Mutating an antibody against a Streptomyces fatty-acid–CoA ligase

An aspartate sits at the end of a loop, just before a proline opens a helix, in the long-chain-fatty-acid–CoA ligase of Streptomyces ipomoeae. This protein, possibly a single domain of the enzyme, is our target, and the binder is an antibody Fv. All structures and outcomes here are computed predictions; none comes from an assay.

Target sequence: MVEGYPMAPLEIEQAIAAHPDVAAALVFGVPDADTGERAIALVEPEPGRRIDPAALLDHLSGRLGAYKHPSEIAVVEKLPVLSSGKLGRQRLAAEYTSSHTG

Starting design: VH: EVQLVESGGGLVQPDGSLRLSCAVSGYTFSKGGYYNWIRQTPGKGLEWVASVLGETIKNYNPSVKGRITISRDGSKNTFYLQMNSLRAEDTAVYYCAKRVSGRRGYALDVWGQGTLVTVSS VL: DIQLTQSPSSLSASVGDRVTITCRASKSIRFGSNNKLNWYQQKPGRAPKLLIYAASNLGSGVPSRFSGSGSGTDFTLTISSLQPEDFATYYCQQYYFLPYTFGQGTKVEIK

Co-folded model of the target and the binder:
């Protein structure tokens, strides 16, 4: 949940994927001391395209309320393949959190 | 303290292959971590080659895409750079590097001493 | 690819001098308040050492005479009073756009 609301990763993913330079997006929540949970977006560009994370955040301003905006946008060459929906996102969130603590 | 030691460098013919290893000590190889290969030549300076975040999120410099693969083996506390179809421009000192704290973003605060790869005609 | 252009490419300075090195990115590398730029020091025959992360934060064990500033496209590394052990090559590095890139380096030599 982000700022007391359930985080909706598919809604955020769809908004990001609407950007013409985005091939696909994968969003998950990680723990946050201030808000309980914050959204992280992994973004795969369309072939031959470059993504500016700040410009992508601006693109979201007319599509999502501010509380739904990802706190981090990380551009990746290829999105990871998740084993299953919600459980796969939980594993990815744990992996991300462990990577950022040590 | 965290230490990184590269191995596997040497002389190789064009179109040949090498696997570089980076042994990690003083750090428990969990599913997390941020691991990198950086290379350096006198003429081109420092060049980022590849990274892996955790076990699954991998990025490559386009200059090496399709020829180079980063991987890790937690049971051996080691990560690797598999290098195929080597070219003269791949000649460099290869450093492995990692971050210790995720609070510093992707800053690389531990580096190995480097291993030389020479691709000769 | 994002070019990081450092100025100057080399400089000569004396112990005690104030030294300023600039790094200009060909595009903004700022996300919110976070500037995705690091500074590294490298001595001959040695691996790079982290000095500054996120444009302005001191790395672990780095002396307070080092500081970083700037935002967006223009960044500065400052050494307030140059010491004998500071003669080295300094690199900026961005991690905002793939591929991640380094500046060409600035060599600081004894005068």
């Amino acid at each position: 949940m982000v700022e007391g609301y359930p985080m909706a990763p598919l809604e955020i993913e769809q908004a990001i994927a609407a950007h013409p330079d985005v091939a696909a997006a994968l969003v998950f929540g990680v723990p946050d001391a201030d808000t309980g949970e914050r959204a992280i977006a992994l973004v795969e560009p369309e072939p031959g395209r470059r993504i500016d994370p700040a410009a992508l955040l601006d693109h979201l301003s007319g599509r999502l309320g501010a509380y739904k905006h990802p706190s981090e946008i990380a551009v990746v060459e290829k999105l990871p393949v998740l084993s299953s929906g919600k459980l796969g996102r939980q594993r990815l969130a744990a992996e991300y959190t462990s990577s950022h603590t040590g | 303290e965290v230490q990184l030691v590269e191995s596997g460098g040497g002389l190789v013919q064009p179109d040949g292959s090498l696997r570089l290893s980076c042994a990690v000590s003083g750090y428990t190889f969990s599913k997390g971590g941020y691991y990198n290969w950086i290379r350096q030549t006198p003429g081109k300076g420092l060049e980022w080659v590849a990274s892996v975040l955790g076990e699954t999120i991998k990025n490559y410099n386009p200059s090496v895409k399709g020829r180079i693969t980063i991987s890790r083996d937690g049971s051996k506390n080691t990560f690797y750079l598999q290098m195929n179809s080597l070219r003269a421009e791949d000649t460099a000192v290869y450093y492995c590097a990692k971050r210790v704290s995720g609070r510093r973003g992707y800053a690389l605060d531990v580096w190995g001493q480097g291993t030389l790869v020479t691709v000769s005609s | 690819d994002i070019q990081l252009t450092q100025s100057p490419s080399s400089l000569s300075a004396s112990v005690g001098d104030r030294v300023t090195i600039t790094c200009r990115a060909s595009k903004s590398i700022r996300f919110g308040s976070n500037n995705k730029l690091n500074w590294y020091q490298q001595k001959p025959g040695r691996a790079p050492k982290l000095l500054i992360y996120a444009a302005s934060n001191l790395g672990s064990g780095v002396p307070s005479r080092f500081s970083g500033s700037g935002s967006g496209t223009d960044f500065t590394l400052t050494i307030s009073s140059l010491q004998p052990e500071d003669f080295a090559t300094y690199y900026c590095q961005q991690y905002y756009f793939l591929p991640y890139t380094f500046g060409q380096g600035t060599k600081v030599e004894i005068k």

HC and LC denote the antibody's heavy and light chains, each numbered sequentially. Every trial is built on and compared with the current lead, initially the starting design.

Trial 1. LC Tyr96, in CDR-L3, packs against target Asp52 and Pro53 and hydrogen-bonds to Asp52 and the Ala54 backbone. Does LC Y96V tighten or loosen the modelled complex?

Prediction: It loosens the complex, and the mutation is dropped. The variant cannot be placed reliably on the target. Valine is short and has no hydroxyl, so it probably replaces neither the ring's packing nor its hydrogen bonding.

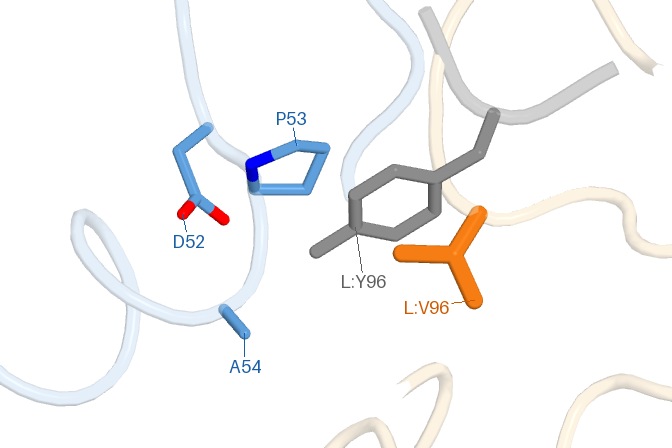
LC Y96V beside target Asp52, Pro53 and Ala54, with the old side chain gray, the new one orange and target residues blue. Only one of the repeated predictions is pictured each time, with dashes for its possible hydrogen bonds; a bond that most other predictions lack is treated as absent in the text.

Trial 2. In CDR-H1, HC Tyr27 rests on target Gly102 and hydrogen-bonds to its backbone, while HC Gly33 grazes target Ser98 and Ser99. Does HC Y27V + G33L compromise recognition?

Prediction: No, recognition is about the same, and the lead stands. Val27 only brushes target His100, and Leu33 target Glu95. HC Glu55 and Thr56 lose their hydrogen bonds to Glu95, but Glu55 also escapes its like charge, so losses and relief may cancel.

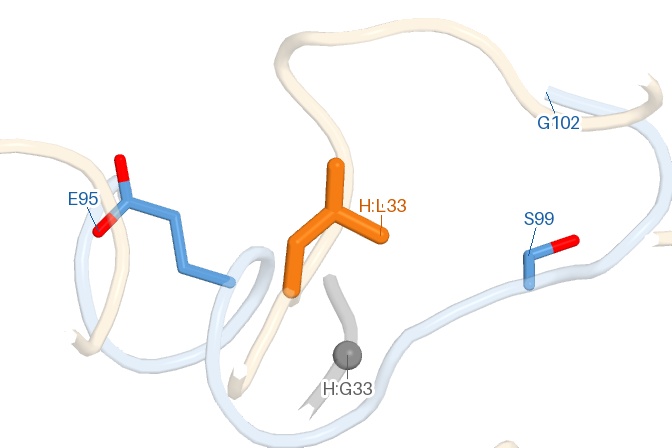
HC G33L with target Glu95, Ser99 and Gly102.

Trial 3. HC Asn59, in CDR-H2, hydrogen-bonds to the backbone of target Glu77, and LC Tyr96 holds target Asp52 to Ala54. Does HC N59H + LC Y96F make the binder stick better?

Prediction: No, binding is far worse, with no dependable pose, and the pair is discarded. Phenylalanine keeps the ring but lacks the hydroxyl, and histidine may not reproduce the amide's bonding geometry. Either could be responsible.

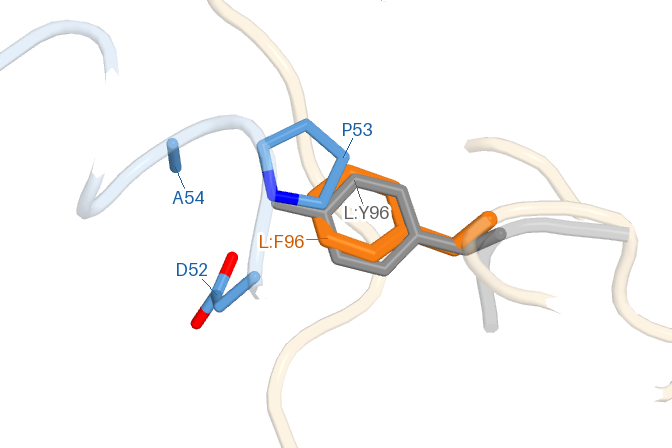
LC Y96F, laid onto the earlier pose, with target Asp52, Pro53 and Ala54.

Trial 4. LC Phe97, in CDR-L3, lies against target Arg50 and Asp52. Should LC F97R be considered a gain-of-binding variant?

Prediction: No, it loses binding and is set aside. The pose becomes uncertain. Arginine could in principle pair with Asp52, but a long, positive side chain may be unwelcome so close to Arg50.

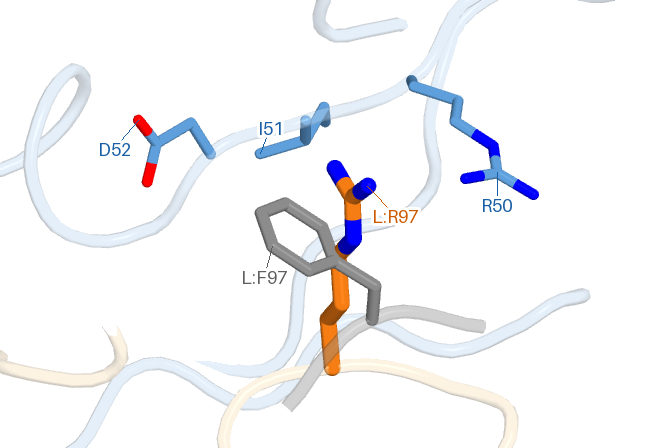
LC F97R with target Arg50, Ile51 and Asp52.

Trial 5. HC Tyr27 contacts the target's terminal Gly102, and HC Lys31, also in CDR-H1, just reaches target Glu95. Does HC Y27S + K31V tighten or loosen the complex?

Prediction: Neither; the modelled complex is about as stable, so the lead stays. Val31 packs against Glu95, while Ser27 skims target Thr101. Tyr27 has now been replaced twice without evident cost, suggesting that its hold on the presumably mobile tail matters little.

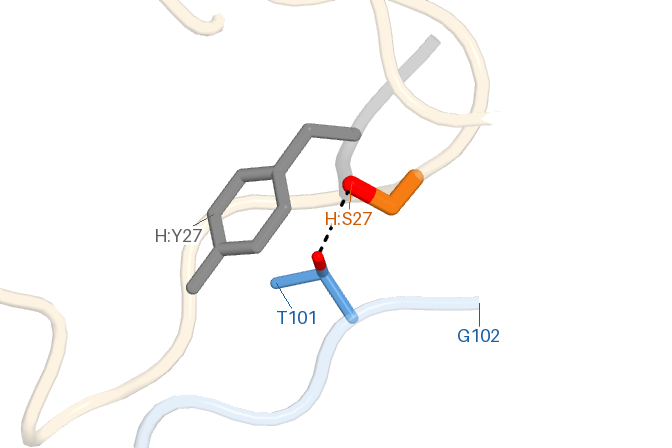
HC Y27S with target Thr101 and Gly102.

Trial 6. HC Tyr60, in CDR-H2, bonds through its backbone to target Glu77. LC Phe31, in CDR-L1, nestles against target Pro53, Ala54, Leu57 and Ile73. Does HC Y60N + LC F31N compromise recognition?

Prediction: Yes, severely; no convincing pose emerges, and neither mutation is kept. A small polar amide is a poor cover for that hydrophobic patch, making F31N a natural suspect, though Y60N may contribute.

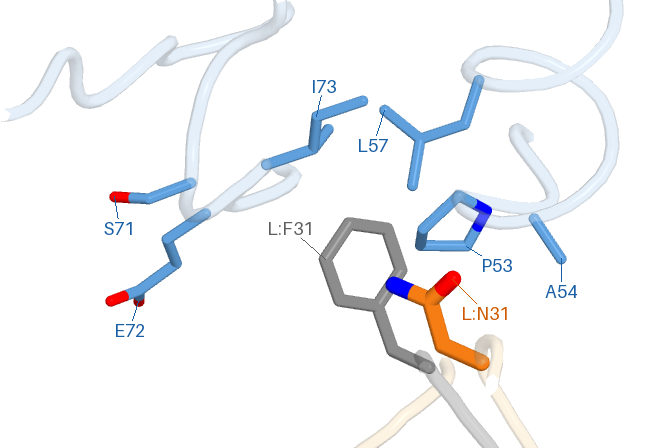
LC F31N with target Pro53, Ala54, Leu57 and Ile73.

Trial 7. HC Leu53, in CDR-H2, leans on target Tyr96 and Ser99, and HC Tyr60 makes its backbone bond to target Glu77. Would HC L53N + Y60L help the binder stick?

Prediction: No, binding is far worse, and the lead is retained. The binder has no settled position. Asparagine may forfeit nonpolar packing, and although leucine can offer the same backbone bond, the Tyr60 ring may support the loop. The two effects cannot be separated.

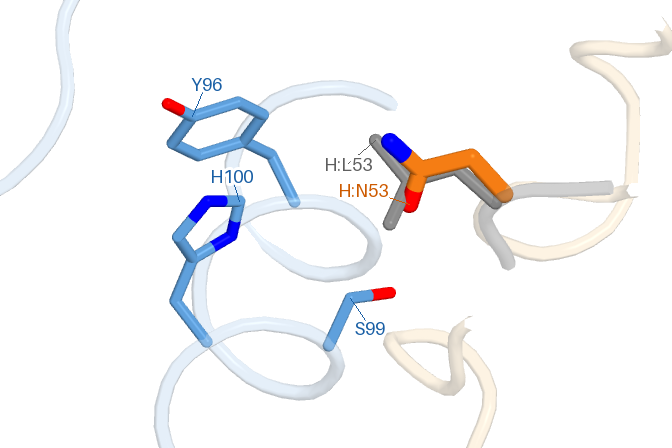
HC L53N, laid onto the earlier pose, with target Tyr96, Ser99 and His100.

Trial 8. HC Ile57, in CDR-H2, sits against target Leu42, Val76 and Leu92. Is HC I57F a gain-of-binding variant?

Prediction: No, it is roughly neutral and is not adopted. Phenylalanine keeps those partners and adds target Pro80. Elsewhere, HC Asn59 bonds to the target Val75 backbone, LC Lys27 pairs with target Asp52, and LC Phe97 meets target Ile51. The patch seems to accept either hydrophobic residue, and extra contacts need not raise the predicted affinity.

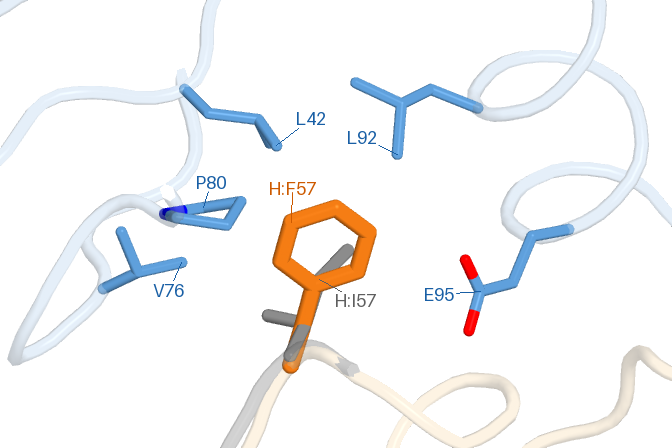
HC I57F with target Leu42, Val76, Pro80 and Leu92.

Trial 9. HC Tyr106, in CDR-H3, grazes target Glu72, while LC Phe97 lies against target Arg50 and Asp52. Does HC Y106R + LC F97N tighten or loosen the complex?

Prediction: It tightens the complex greatly and becomes the current lead. Arg106 forms a salt bridge with Glu72. Asn97 hydrogen-bonds to the target Ile51 backbone and packs against target Val75. LC Lys27 pairs with Asp52, while HC Glu55 and Thr56 release target Glu95, ending a like-charge encounter. Better-matched polar groups plausibly explain the gain, but neither mutation can claim it alone.

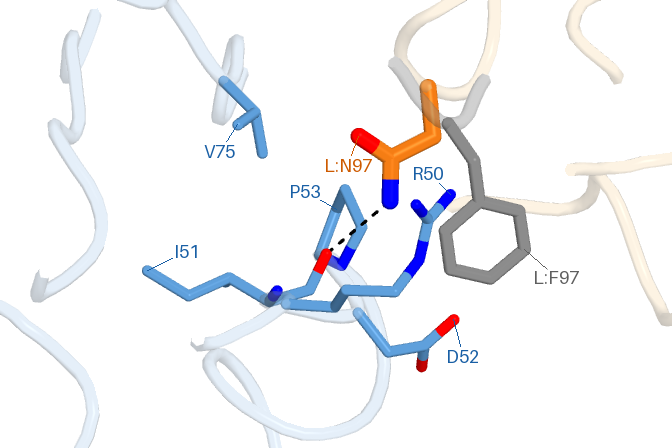
LC F97N with target Arg50, Ile51, Asp52 and Val75.

Trial 10. HC Gly32, in CDR-H1, brushes target Glu95 and Ser98, and HC Gly102, in CDR-H3, brushes target His100. Does HC G32P + G102T compromise recognition?

Prediction: No, recognition is essentially unaffected, and the lead stays. Pro32 packs on Glu95, Thr102 on target Thr97, and HC Leu53 on target Tyr96, while HC Lys31 leaves the like charge of target Arg91. These adjustments may be too modest to matter, or offset by strain from replacing glycines.

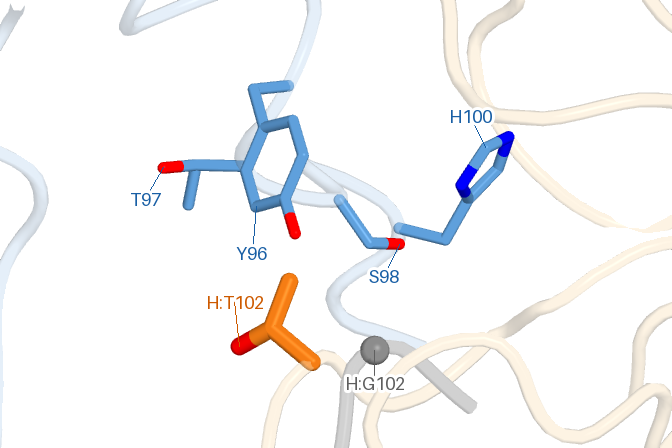
HC G102T with target Tyr96, Thr97, Ser98 and His100.

Trial 11. HC Gly33 lightly touches target Glu95, Ser98 and Ser99, and LC Tyr96 still bonds to target Asp52 and Ala54. Does HC G33T + LC Y96E make the binder stick better?

Prediction: No, binding is far worse, the pose is unresolved, and the pair is dropped. Glutamate removes the ring and would set a negative charge beside Asp52. That seems the likelier cause, since position 33 accepted leucine in trial 2, albeit in another background.

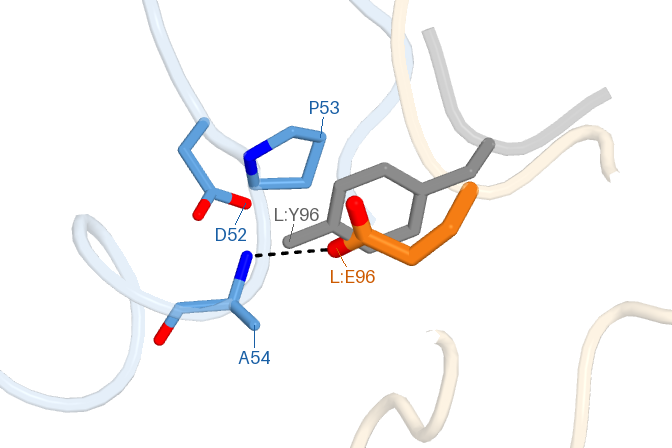
LC Y96E with target Asp52, Pro53 and Ala54.

Trial 12. LC Lys36, in CDR-L1, just reaches target Glu72, and LC Tyr96 covers target Asp52 and Pro53. Should LC K36Y + Y96Q count as a gain-of-binding variant?

Prediction: No, it loses binding heavily and is discarded, with no trustworthy placement. Glutamine can hydrogen-bond but has no aromatic face for Pro53, and losing lysine may weaken attraction to Glu72. The result fits a need for both ring and hydroxyl at LC 96, without proving it.

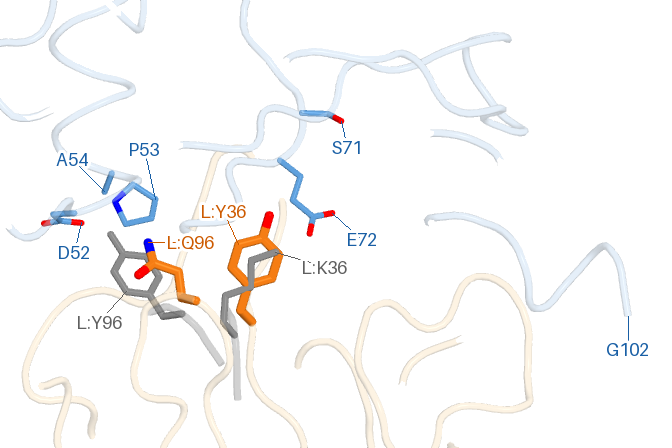
LC K36Y + Y96Q with target Asp52, Pro53, Ala54 and Glu72.

Trial 13. HC Asn59 bonds to the target Glu77 backbone, and HC Arg106 pairs with target Glu72. Does HC N59V + R106S tighten or loosen the complex?

Prediction: It loosens the complex greatly, so the lead stands. No clear binding mode remains. Valine's side chain cannot hydrogen-bond, and serine is probably too short to reach Glu72, so two polar links may vanish together.

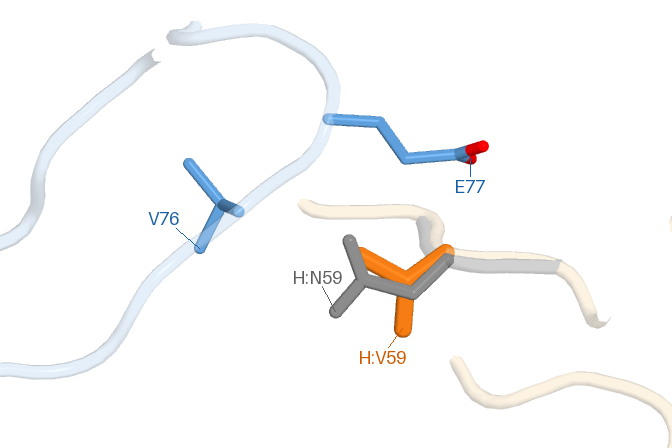
HC N59V, laid onto the earlier pose, with target Val76 and Glu77.

Trial 14. HC Gly54, in CDR-H2, has only a glancing contact with target Glu95. Does HC G54V compromise recognition?

Prediction: No, recognition improves, and this becomes the current lead. Valine packs against Leu92, Glu95 and Tyr96 on the target's helix, and HC Lys31 is no longer near target Arg91. This mutation earns the credit alone, probably by filling space that glycine leaves empty beside nonpolar surface.

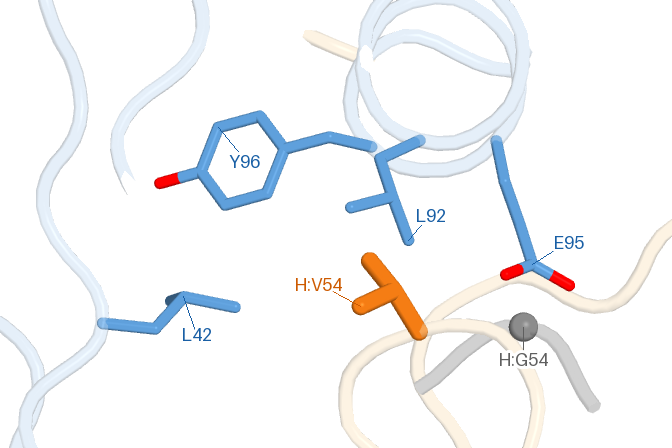
HC G54V with target Leu42, Leu92, Glu95 and Tyr96.

Trial 15. LC Phe31 now covers target Pro53, Ala54, Leu57 and Ser71 to Ile73, while LC Lys36 skims target Glu72. Would LC F31N + K36R help the binder stick?

Prediction: No, binding is far worse, without a credible pose, and the pair is left behind. Arginine preserves lysine's charge, so suspicion again falls on losing the phenyl ring, although F31N is never tested alone.

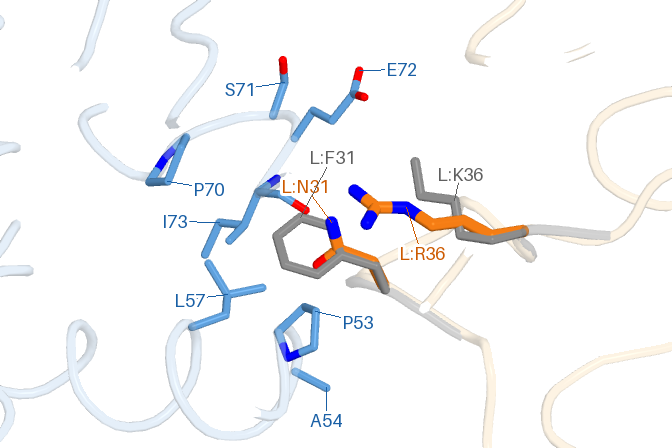
LC F31N + K36R, laid onto the earlier pose, with target Pro53, Leu57, Glu72 and Ile73.

Trial 16. HC Gly26, in CDR-H1, grazes target Thr101, and LC Arg30, in CDR-L1, grazes target Ala54. Is HC G26L + LC R30D a gain-of-binding variant?

Prediction: No, it loses binding and is not kept. Leu26 finds no lasting partner and Asp30 still only grazes Ala54, while HC Leu53 gains packing on target Tyr96 and LC Asn97 on target Pro53. These contacts do not explain the loss; altered loop shape or the charge reversal might.

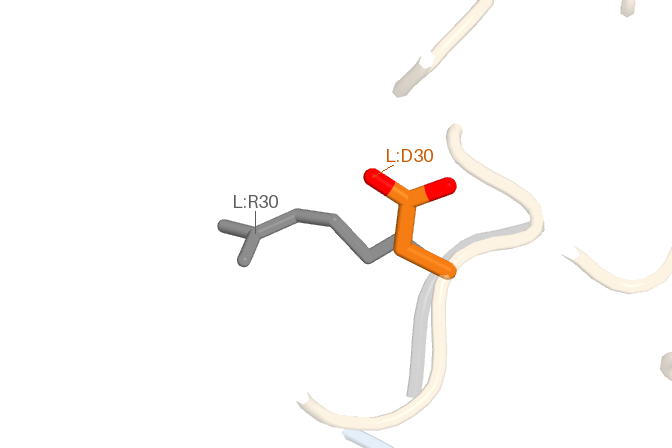
LC R30D, with no target residue close enough to be drawn.

Trial 17. HC Gly102 brushes target Ser98 and Ser99, and HC Arg106 holds its salt bridge to target Glu72. Does HC G102Y + R106Y tighten or loosen the complex?

Prediction: It tightens the complex and becomes the current lead. Tyr102 packs against target Val30, Tyr96 and Thr97 and hydrogen-bonds to the target Pro31 backbone. The restored Tyr106 packs against and hydrogen-bonds to both Glu72 and target Tyr96, which HC Leu53 also contacts. The two rings probably bury enough surface to outweigh the lost salt bridge, though their shares are unknown.

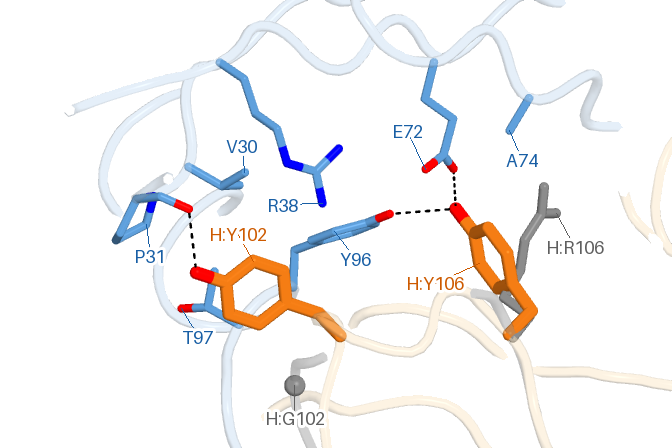
HC G102Y + R106Y with target Val30, Pro31, Glu72, Tyr96 and Thr97.

This is the best design overall. It differs from the start by HC G54V + G102Y and LC F97N, and is predicted to bind far better, with a confidently modelled interface.

Final design: VH: EVQLVESGGGLVQPDGSLRLSCAVSGYTFSKGGYYNWIRQTPGKGLEWVASVLVETIKNYNPSVKGRITISRDGSKNTFYLQMNSLRAEDTAVYYCAKRVSYRRGYALDVWGQGTLVTVSS VL: DIQLTQSPSSLSASVGDRVTITCRASKSIRFGSNNKLNWYQQKPGRAPKLLIYAASNLGSGVPSRFSGSGSGTDFTLTISSLQPEDFATYYCQQYYNLPYTFGQGTKVEIK

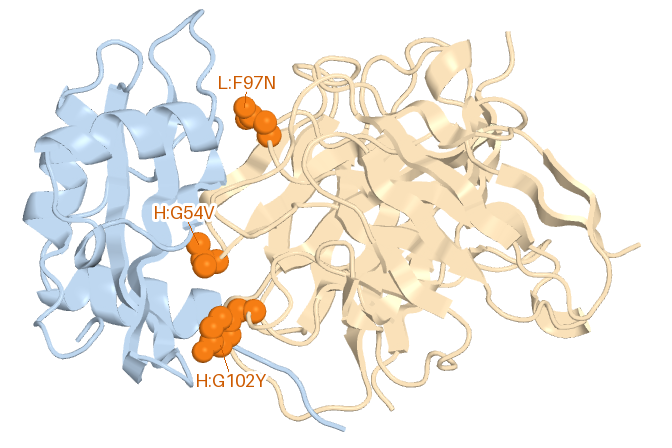
The whole final complex, with the target pale blue, the binder pale orange and side chains that differ from the start as orange spheres.

What does this target want from a binder? Around target Asp52 and Pro53, the predictions favor tyrosine at LC 96, offering both ring and hydroxyl, and a small neutral amide at LC 97 for the Ile51 backbone. They favor hydrophobic cover from LC Phe31 over target Leu57 and Ile73, and from isoleucine or phenylalanine at HC 57 over target Val76. HC Asn59 and Tyr60 are best kept beside target Glu77. Around target Tyr96, they favor leucine at HC 53, valine at HC 54 and tyrosines at HC 102 and 106, the last also supplying a polar partner for target Glu72. Apart from LC 96 and 97 and HC 54 and 57, these preferences rest on paired mutations.

The predictions argue against replacing LC Tyr96, putting arginine at LC 97 near target Arg50, or trading hydrophobic contacts for asparagine at LC 31 or HC 53. They give little reason to chase the target's tail from HC 27.